A tyrosine on one strand of this alphaproteobacterial carbonic anhydrase offered a binder both a ring to pack against and a hydrogen-bonding partner. Beside it lay a helix bearing leucine and isoleucine, and the starting nanobody covered this patch with CDR1 and CDR2.

Target sequence: MDSYEELLEGYKIFRAEYLEKKYEAYRTWASKGQAPKVLIIGCSDSRVNPAILTHAGLGEIFVVNNVANIVPPYEKGESHHKSLGAAIQYAVNHIKVEHIIVMGHSGCGGIAALMAEKPEDRFDTGEDDYIADWVGILAPAREAVLENCDPEGDHEECLRLAEMEGALVSIQNLAGYPWVRQAVQDKTLTLHAWYFHVDSGELLSYRPEEGRFRRLCR

Starting nanobody: QVQLVESGGGVVQPGRSLRLSCAASGFIFFFTEMGWYRQAPGKQRELVASIAPSPSLTNYADSVKGRFTISRDNSKNTMYLQMNSLKPEDTAVYYCATYLNIRGDWNLYWGQGTQVTVSS

The predicted pose of the binder on its target:
Amino acid sequence: MDSYEELLEGYKIFRAEYLEKKYEAYRTWASKGQAPKVLIIGCSDSRVNPAILTHAGLGEIFVVNNVANIVPPYEKGESHHKSLGAAIQYAVNHIKVEHIIVMGHSGCGGIAALMAEKPEDRFDTGEDDYIADWVGILAPAREAVLENCDPEGDHEECLRLAEMEGALVSIQNLAGYPWVRQAVQDKTLTLHAWYFHVDSGELLSYRPEEGRFRRLCR
Amino acid sequence: QVQLVESGGGVVQPGRSLRLSCAASGFIFFFTEMGWYRQAPGKQRELVASIAPSPSLTNYADSVKGRFTISRDNSKNTMYLQMNSLKPEDTAVYYCATYLNIRGDWNLYWGQGTQVTVSS
């Protein structure tokens, strides 16, 4: 069975289990519009799905995925961008989420591209290198890691450090959005950084008082 | 309002130590990269050390590596600079700084500075 057909069969299972079995609860919730309390900004990596990882049902989380779970710096006056900026504004101002999580993960291809030493080691060689420009937003994470980790001696450790620090850079950028900053000051919004180990399934959360990511659940 | 307040400067003899502190407020400290800069008379401000949100990720100017240690206490919103084996060429006004986007533009925010003088 080809992958497209498998996807269609998956929908039939969804329809039987969720729409029909949970019809009353789903209908009640859906007719009132969405009201999640959480926005998760995750990576587009197929191994890291926020709803699956958190066992979230319909309407329980607001999700944005992109390469390397990046939040770009806020840019005043520019309206021709940023699907992420619109998602953040909508989540904070209209949905009124109480938590935003930037979730990084191990083995991130975008972070590998960020940390690549030579142009030929990058994913794309075309005229427009969208991936290089995008991951370049995380340059502060690359710089911090390279000052403290030798990629020639410990390449995998440097990648793991960059994945974690990249999530923190994205949180710093997120805090620069005016409505996010205001909501955090008003104590109606809390920002979190998560890190997911793809191979072990272990989920970590950044603990500011300890200055490190720690296992979220025991 | 962003506030950065340095303390701990003074006059010391060569070879001695000082510890500078920077108390920060008005932004989310623990997700923010912080830095120490210095300006000697007649010279431009230069980066001395910086510290990422992950406190183990630090950067130092070559002239201070091995002698200065930057650190942060996220629970107190405070950054520190431990300056050991001080030399006359370390004499400068030391500034705490951070790069923030508050009004849609990224700006470098500075404290008022603390004087460090190393002389016999």

All structures and outcomes here came from computational prediction, with nothing measured in an assay. Numbering runs sequentially along each chain and follows no antibody scheme.

## Trial 1: E33D

E33D shortened CDR1's Glu33, whose backbone hydrogen-bonded to target Gln172. The mutation was expected to weaken binding relative to the start, the first incumbent. No reliable pose emerged, and since aspartate has the same backbone, that bond did not explain the loss.

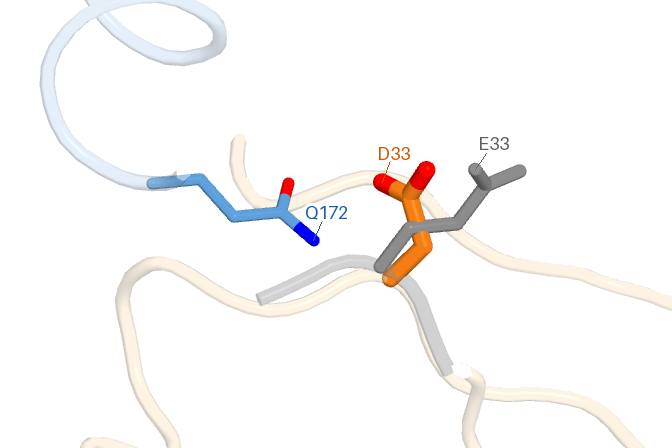
E33D beside target Gln172, with the old side chain gray, the new one orange and target residues blue. Here and below, any dashes link polar atoms that lie close in one sampled model; the description keeps to bonds found in a majority of the models.

## Trial 2: G26Q

G26Q added a side chain to CDR1's Gly26, which grazed target Arg181 and Gln185. As I read the prediction, it was a loss for binding. The variant's placement was uncertain; perhaps the loop needed glycine's backbone freedom.

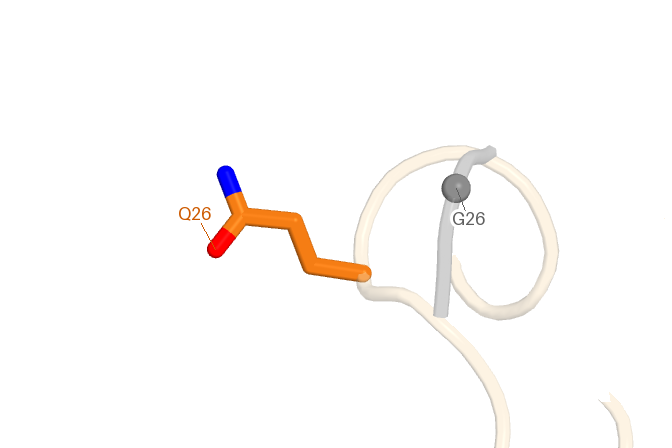
G26Q laid onto the incumbent's pose, with no target residue near enough to draw.

## Trial 3: P53R and L57F

Both mutations fell in CDR2. Pro53 rested on target Leu168 and hydrogen-bonded through its backbone to Tyr206, while binder Leu57 lay against target Ala144, Asn148 and Glu165. Computed against the incumbent, the pair was strongly negative for binding. It gave no trustworthy pose. Either larger side chain could have crowded the helices, and I could not apportion blame.

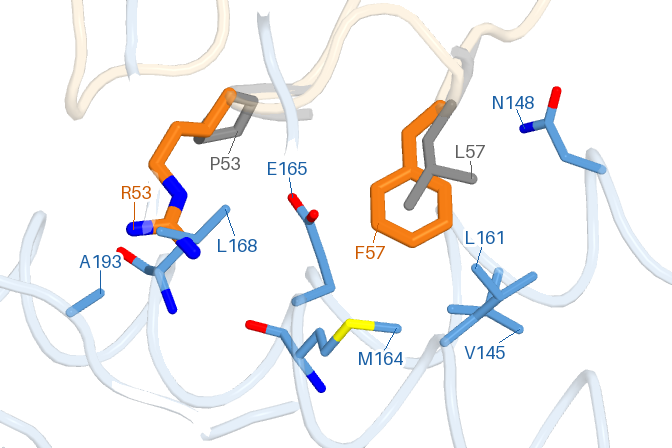
P53R and L57F laid onto the incumbent's pose, near target Asn148, Glu165 and Leu168.

## Trial 4: S54R

S54R replaced CDR2's Ser54, a hydrogen-bond partner of target Glu165. It was expected to weaken binding. Arginine could in principle pair with glutamate, but no dependable complex was modelled. I suspect its long, charged side chain suited the nearby hydrophobic residues poorly.

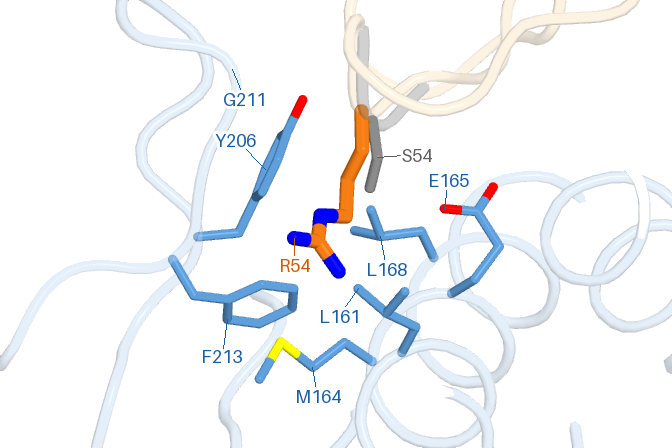
S54R among target Met164, Glu165, Leu168 and Phe213.

## Trial 5: F30A

F30A removed the ring of CDR1's Phe30, which leaned on target Pro208. I saw this one as a predicted gain for binding. Ala30 still touched Pro208, and binder framework residue Ser75 now met target Glu209. The ring was apparently dispensable, and removing it may have let the nanobody settle closer. This variant became the incumbent.

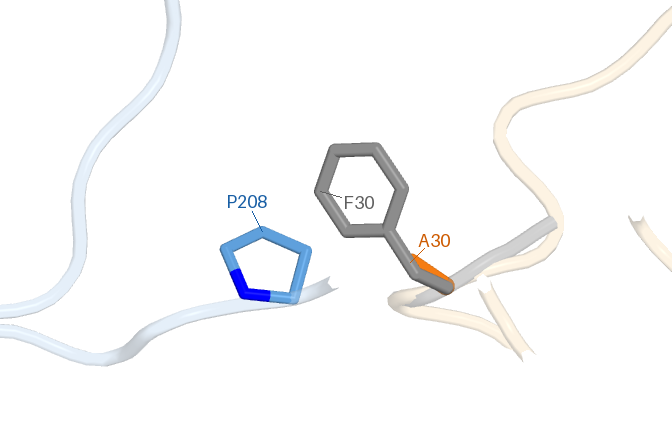
F30A next to target Pro208.

## Trial 6: S54G

S54G took away the CDR2 serine side chain that bonded to target Glu165. Against the incumbent, the computed outcome was strongly negative for binding. With no credible pose, I could only infer that glycine left nothing to engage the target here, or made the loop too flexible.

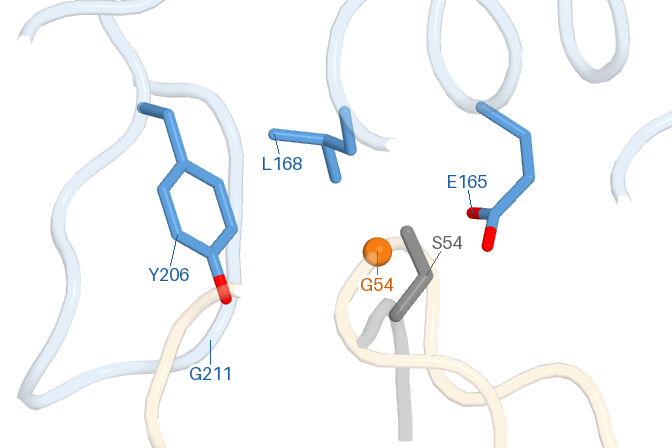
S54G with target Glu165, Leu168, Tyr206 and Gly211.

## Trial 7: F31M and T32G

These mutations changed CDR1's Phe31, nestled against target Leu168, Ile171 and Tyr206, and its neighbour Thr32, which brushed target Gln172. Together they were expected to weaken binding greatly. The binder could not be placed reliably. Methionine may have filled the patch less well than a flat ring, though glycine could also have loosened the loop.

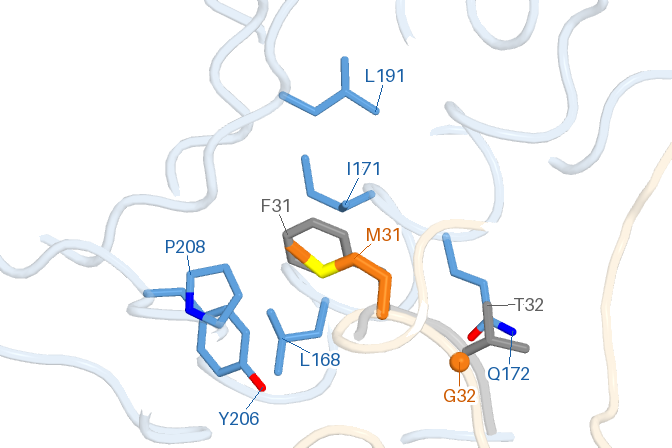
F31M and T32G facing target Leu168, Ile171, Gln172 and Tyr206.

## Trial 8: P53F

P53F changed only the CDR2 proline that met target Leu168 and Tyr206. To my eye, the prediction showed a large loss for binding. No convincing pose remained. Hydrophobicity alone seemed insufficient, and proline's compact ring probably held the backbone in position for its hydrogen bond.

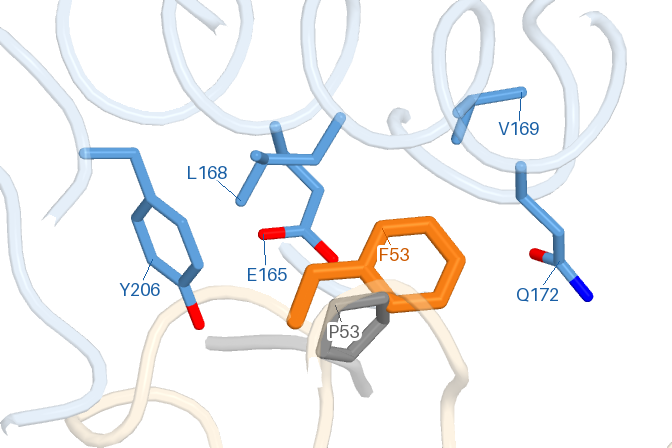
P53F near target Glu165, Leu168, Gln172 and Tyr206.

## Trial 9: N101W

N101W replaced CDR3's Asn101, which hydrogen-bonded to the backbone of target Tyr74. The computed comparison with the incumbent came out strongly negative for binding. The new contacts were uncertain, but a bulky indole probably could not reproduce the small amide's bond against this target loop.

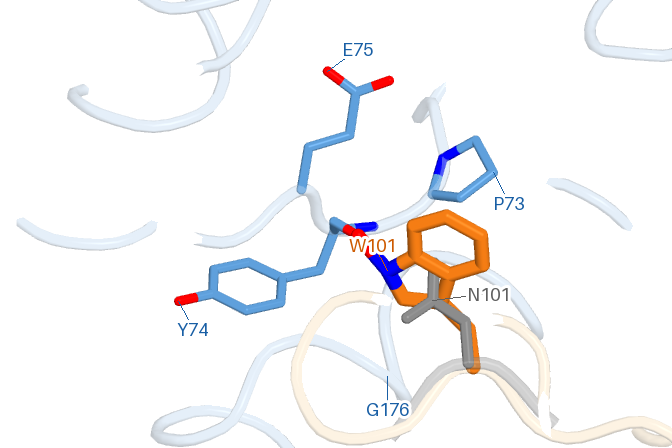
N101W beside target Pro73, Tyr74, Glu75 and Gly176.

## Trial 10: F31L and G104R

F31L altered the CDR1 ring lying on target Leu168, Ile171 and Tyr206, and G104R enlarged a CDR3 glycine that skimmed target Tyr74 and Lys76. The pair was expected to weaken binding sharply. No pose was secure. Leucine may have underfilled the patch, or arginine may have been repelled by Lys76.

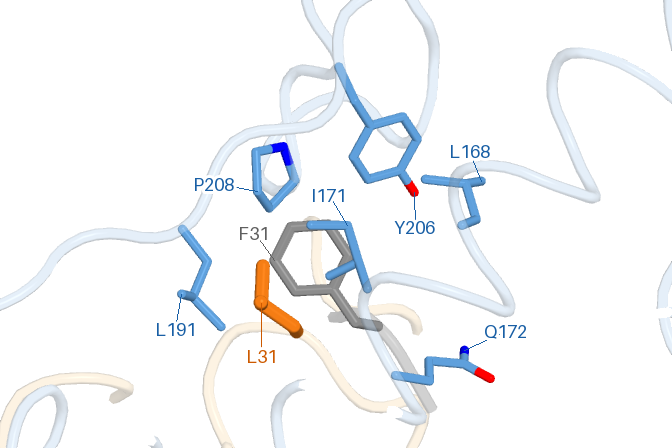
F31L against target Leu168, Ile171 and Tyr206.

## Trial 11: S56F and W106Y

S56F enlarged CDR2's Ser56, which only just reached target Asn148, while W106Y shrank CDR3's Trp106, which sat on target Pro73. I read the prediction as a large loss for binding. The complex was poorly defined, leaving both crowding at position 56 and reduced cover of the proline plausible.

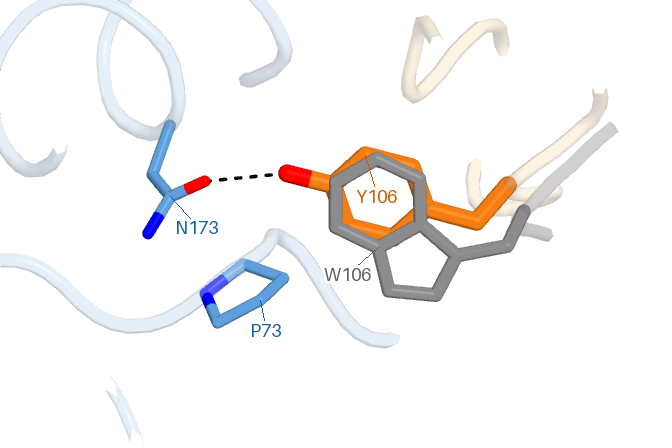
W106Y with target Pro73 and Asn173.

## Trial 12: R103D

R103D reversed the charge of CDR3's Arg103, which made glancing contact with target Tyr74 and Lys76. Computed against the incumbent, it was strongly positive for binding. Asp103 lay against target Pro178. The shorter side chain may have fitted better, and removing a positive charge near Lys76 may have relieved repulsion. R103D joined F30A in the incumbent.

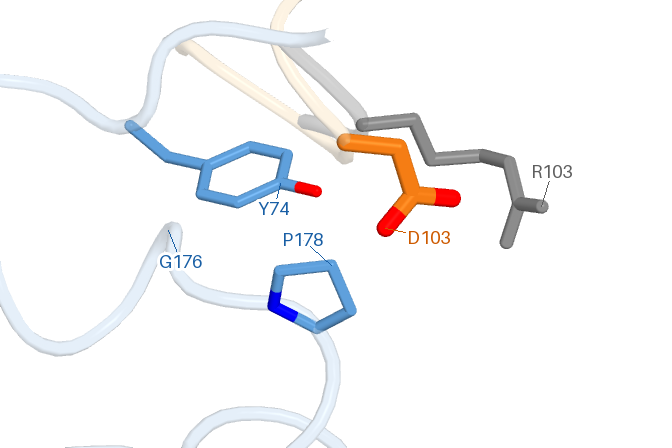
R103D among target Tyr74, Gly176 and Pro178.

## Trial 13: F31R and D103R

F31R put a charge where CDR1's Phe31 met target Leu168, Ile171 and Tyr206, and D103R reverted the CDR3 aspartate resting on target Pro178. Binding was expected to become much weaker. No reliable pose was found. The reversion undid a large predicted gain, so the separate cost of arginine on the hydrophobic patch, though chemically likely, remained unknown.

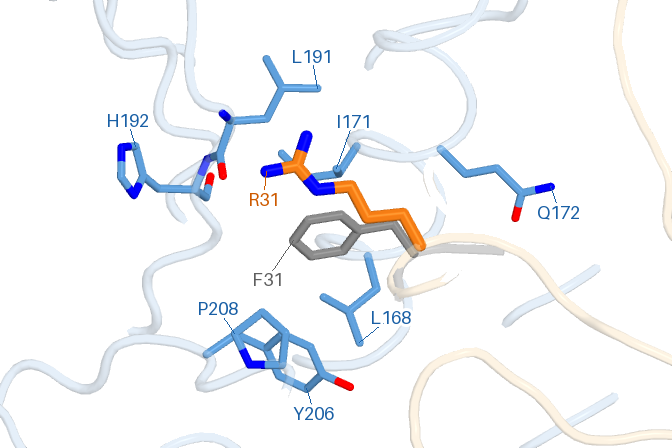
F31R laid onto the incumbent's pose, near target Leu168, Ile171 and Tyr206.

## Trial 14: I28L and S54L

I28L reshaped CDR1's Ile28, which touched target Ala175 and Val184, and S54L replaced the CDR2 serine bonded to target Glu165. The way I saw it, the pair was a predicted gain for binding.

Leu28 kept only Ala175, whereas Leu54 packed against target Met164, Glu165, Leu168 and Phe213 and bonded to Glu165 through its backbone. Elsewhere, binder Ala30 gained a backbone hydrogen bond to target Tyr206, while binder Phe31 and Leu57 reached target Pro208 and Val145, respectively. Leu54 plausibly filled a hydrophobic recess that glycine left empty and arginine suited poorly, although it was never tested alone. Both mutations entered the incumbent.

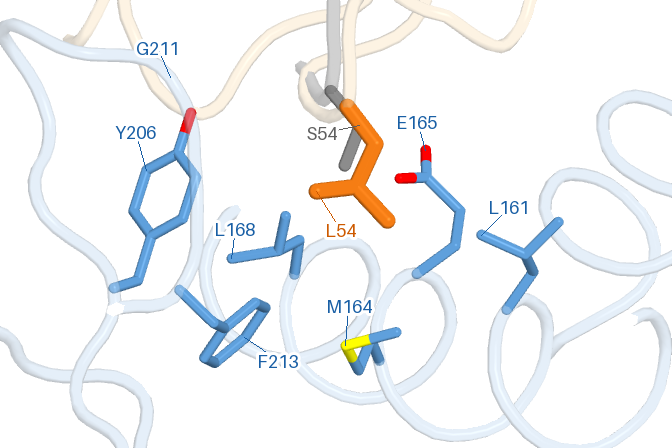
S54L among target Met164, Glu165, Leu168 and Phe213.

## Trial 15: L57N and T58I

In CDR2, L57N replaced the leucine spanning target Ala144, Val145, Asn148 and Glu165, and T58I replaced a threonine bonded to Asn148 through both backbone and side chain. Relative to the incumbent, the computed outcome was strongly negative for binding. Asn57 touched Ala144 and hydrogen-bonded to Glu165, while Ile58 kept only the backbone bond. The new polar contact apparently could not repay the lost packing and hydroxyl, and neither mutation was kept.

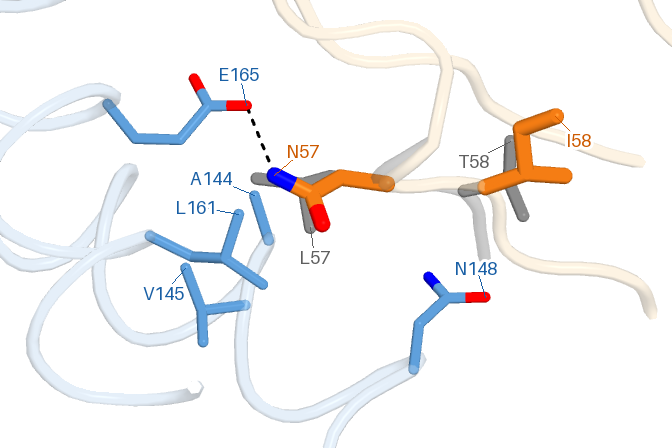
L57N and T58I beside target Ala144, Val145, Asn148 and Glu165.

## The final design and the target's preferences

The best design carried I28L, F30A, S54L and R103D. It ranked far above the start in predicted binding, with a confidently modelled interface.

Final nanobody: QVQLVESGGGVVQPGRSLRLSCAASGFLFAFTEMGWYRQAPGKQRELVASIAPLPSLTNYADSVKGRFTISRDNSKNTMYLQMNSLKPEDTAVYYCATYLNIDGDWNLYWGQGTQVTVSS

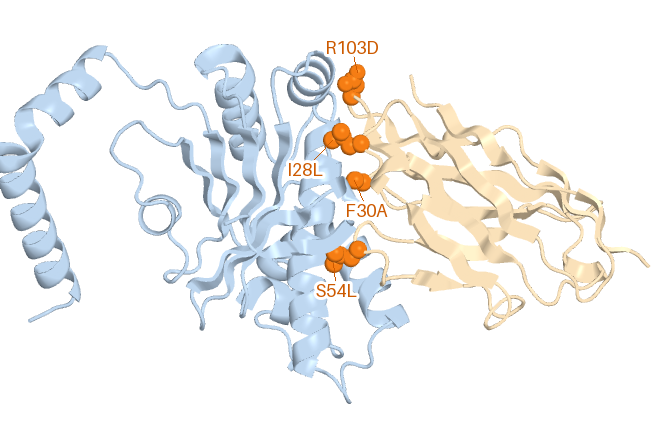
The whole final complex, with the target pale blue, the binder pale orange and side chains that differ from the start as orange spheres.

The predictions favored a hydrophobic core around target Leu168 and Tyr206, made of the binder's aromatic Phe31, compact Pro53 and aliphatic Leu54. Alongside it, they favored binder Leu57 on the helices and Thr58 bonded to target Asn148, with a small residue at binder position 30. In CDR3 they favored Asn101 against the target backbone, aspartate over arginine at 103, and Trp106 on target Pro73. In the final model, binder Asp103 also made a backbone-to-backbone hydrogen bond with target Gly176. Support for binder Phe31, Leu54, Leu57, Thr58 and Trp106 came from contacts and paired mutations, so it was less direct.

The predictions disfavored arginine or glycine at binder position 54, large aromatics at 53 and 101, glutamine at 26 and aspartate at 33. Every variant that introduced an arginine ranked lower, although most carried a second mutation.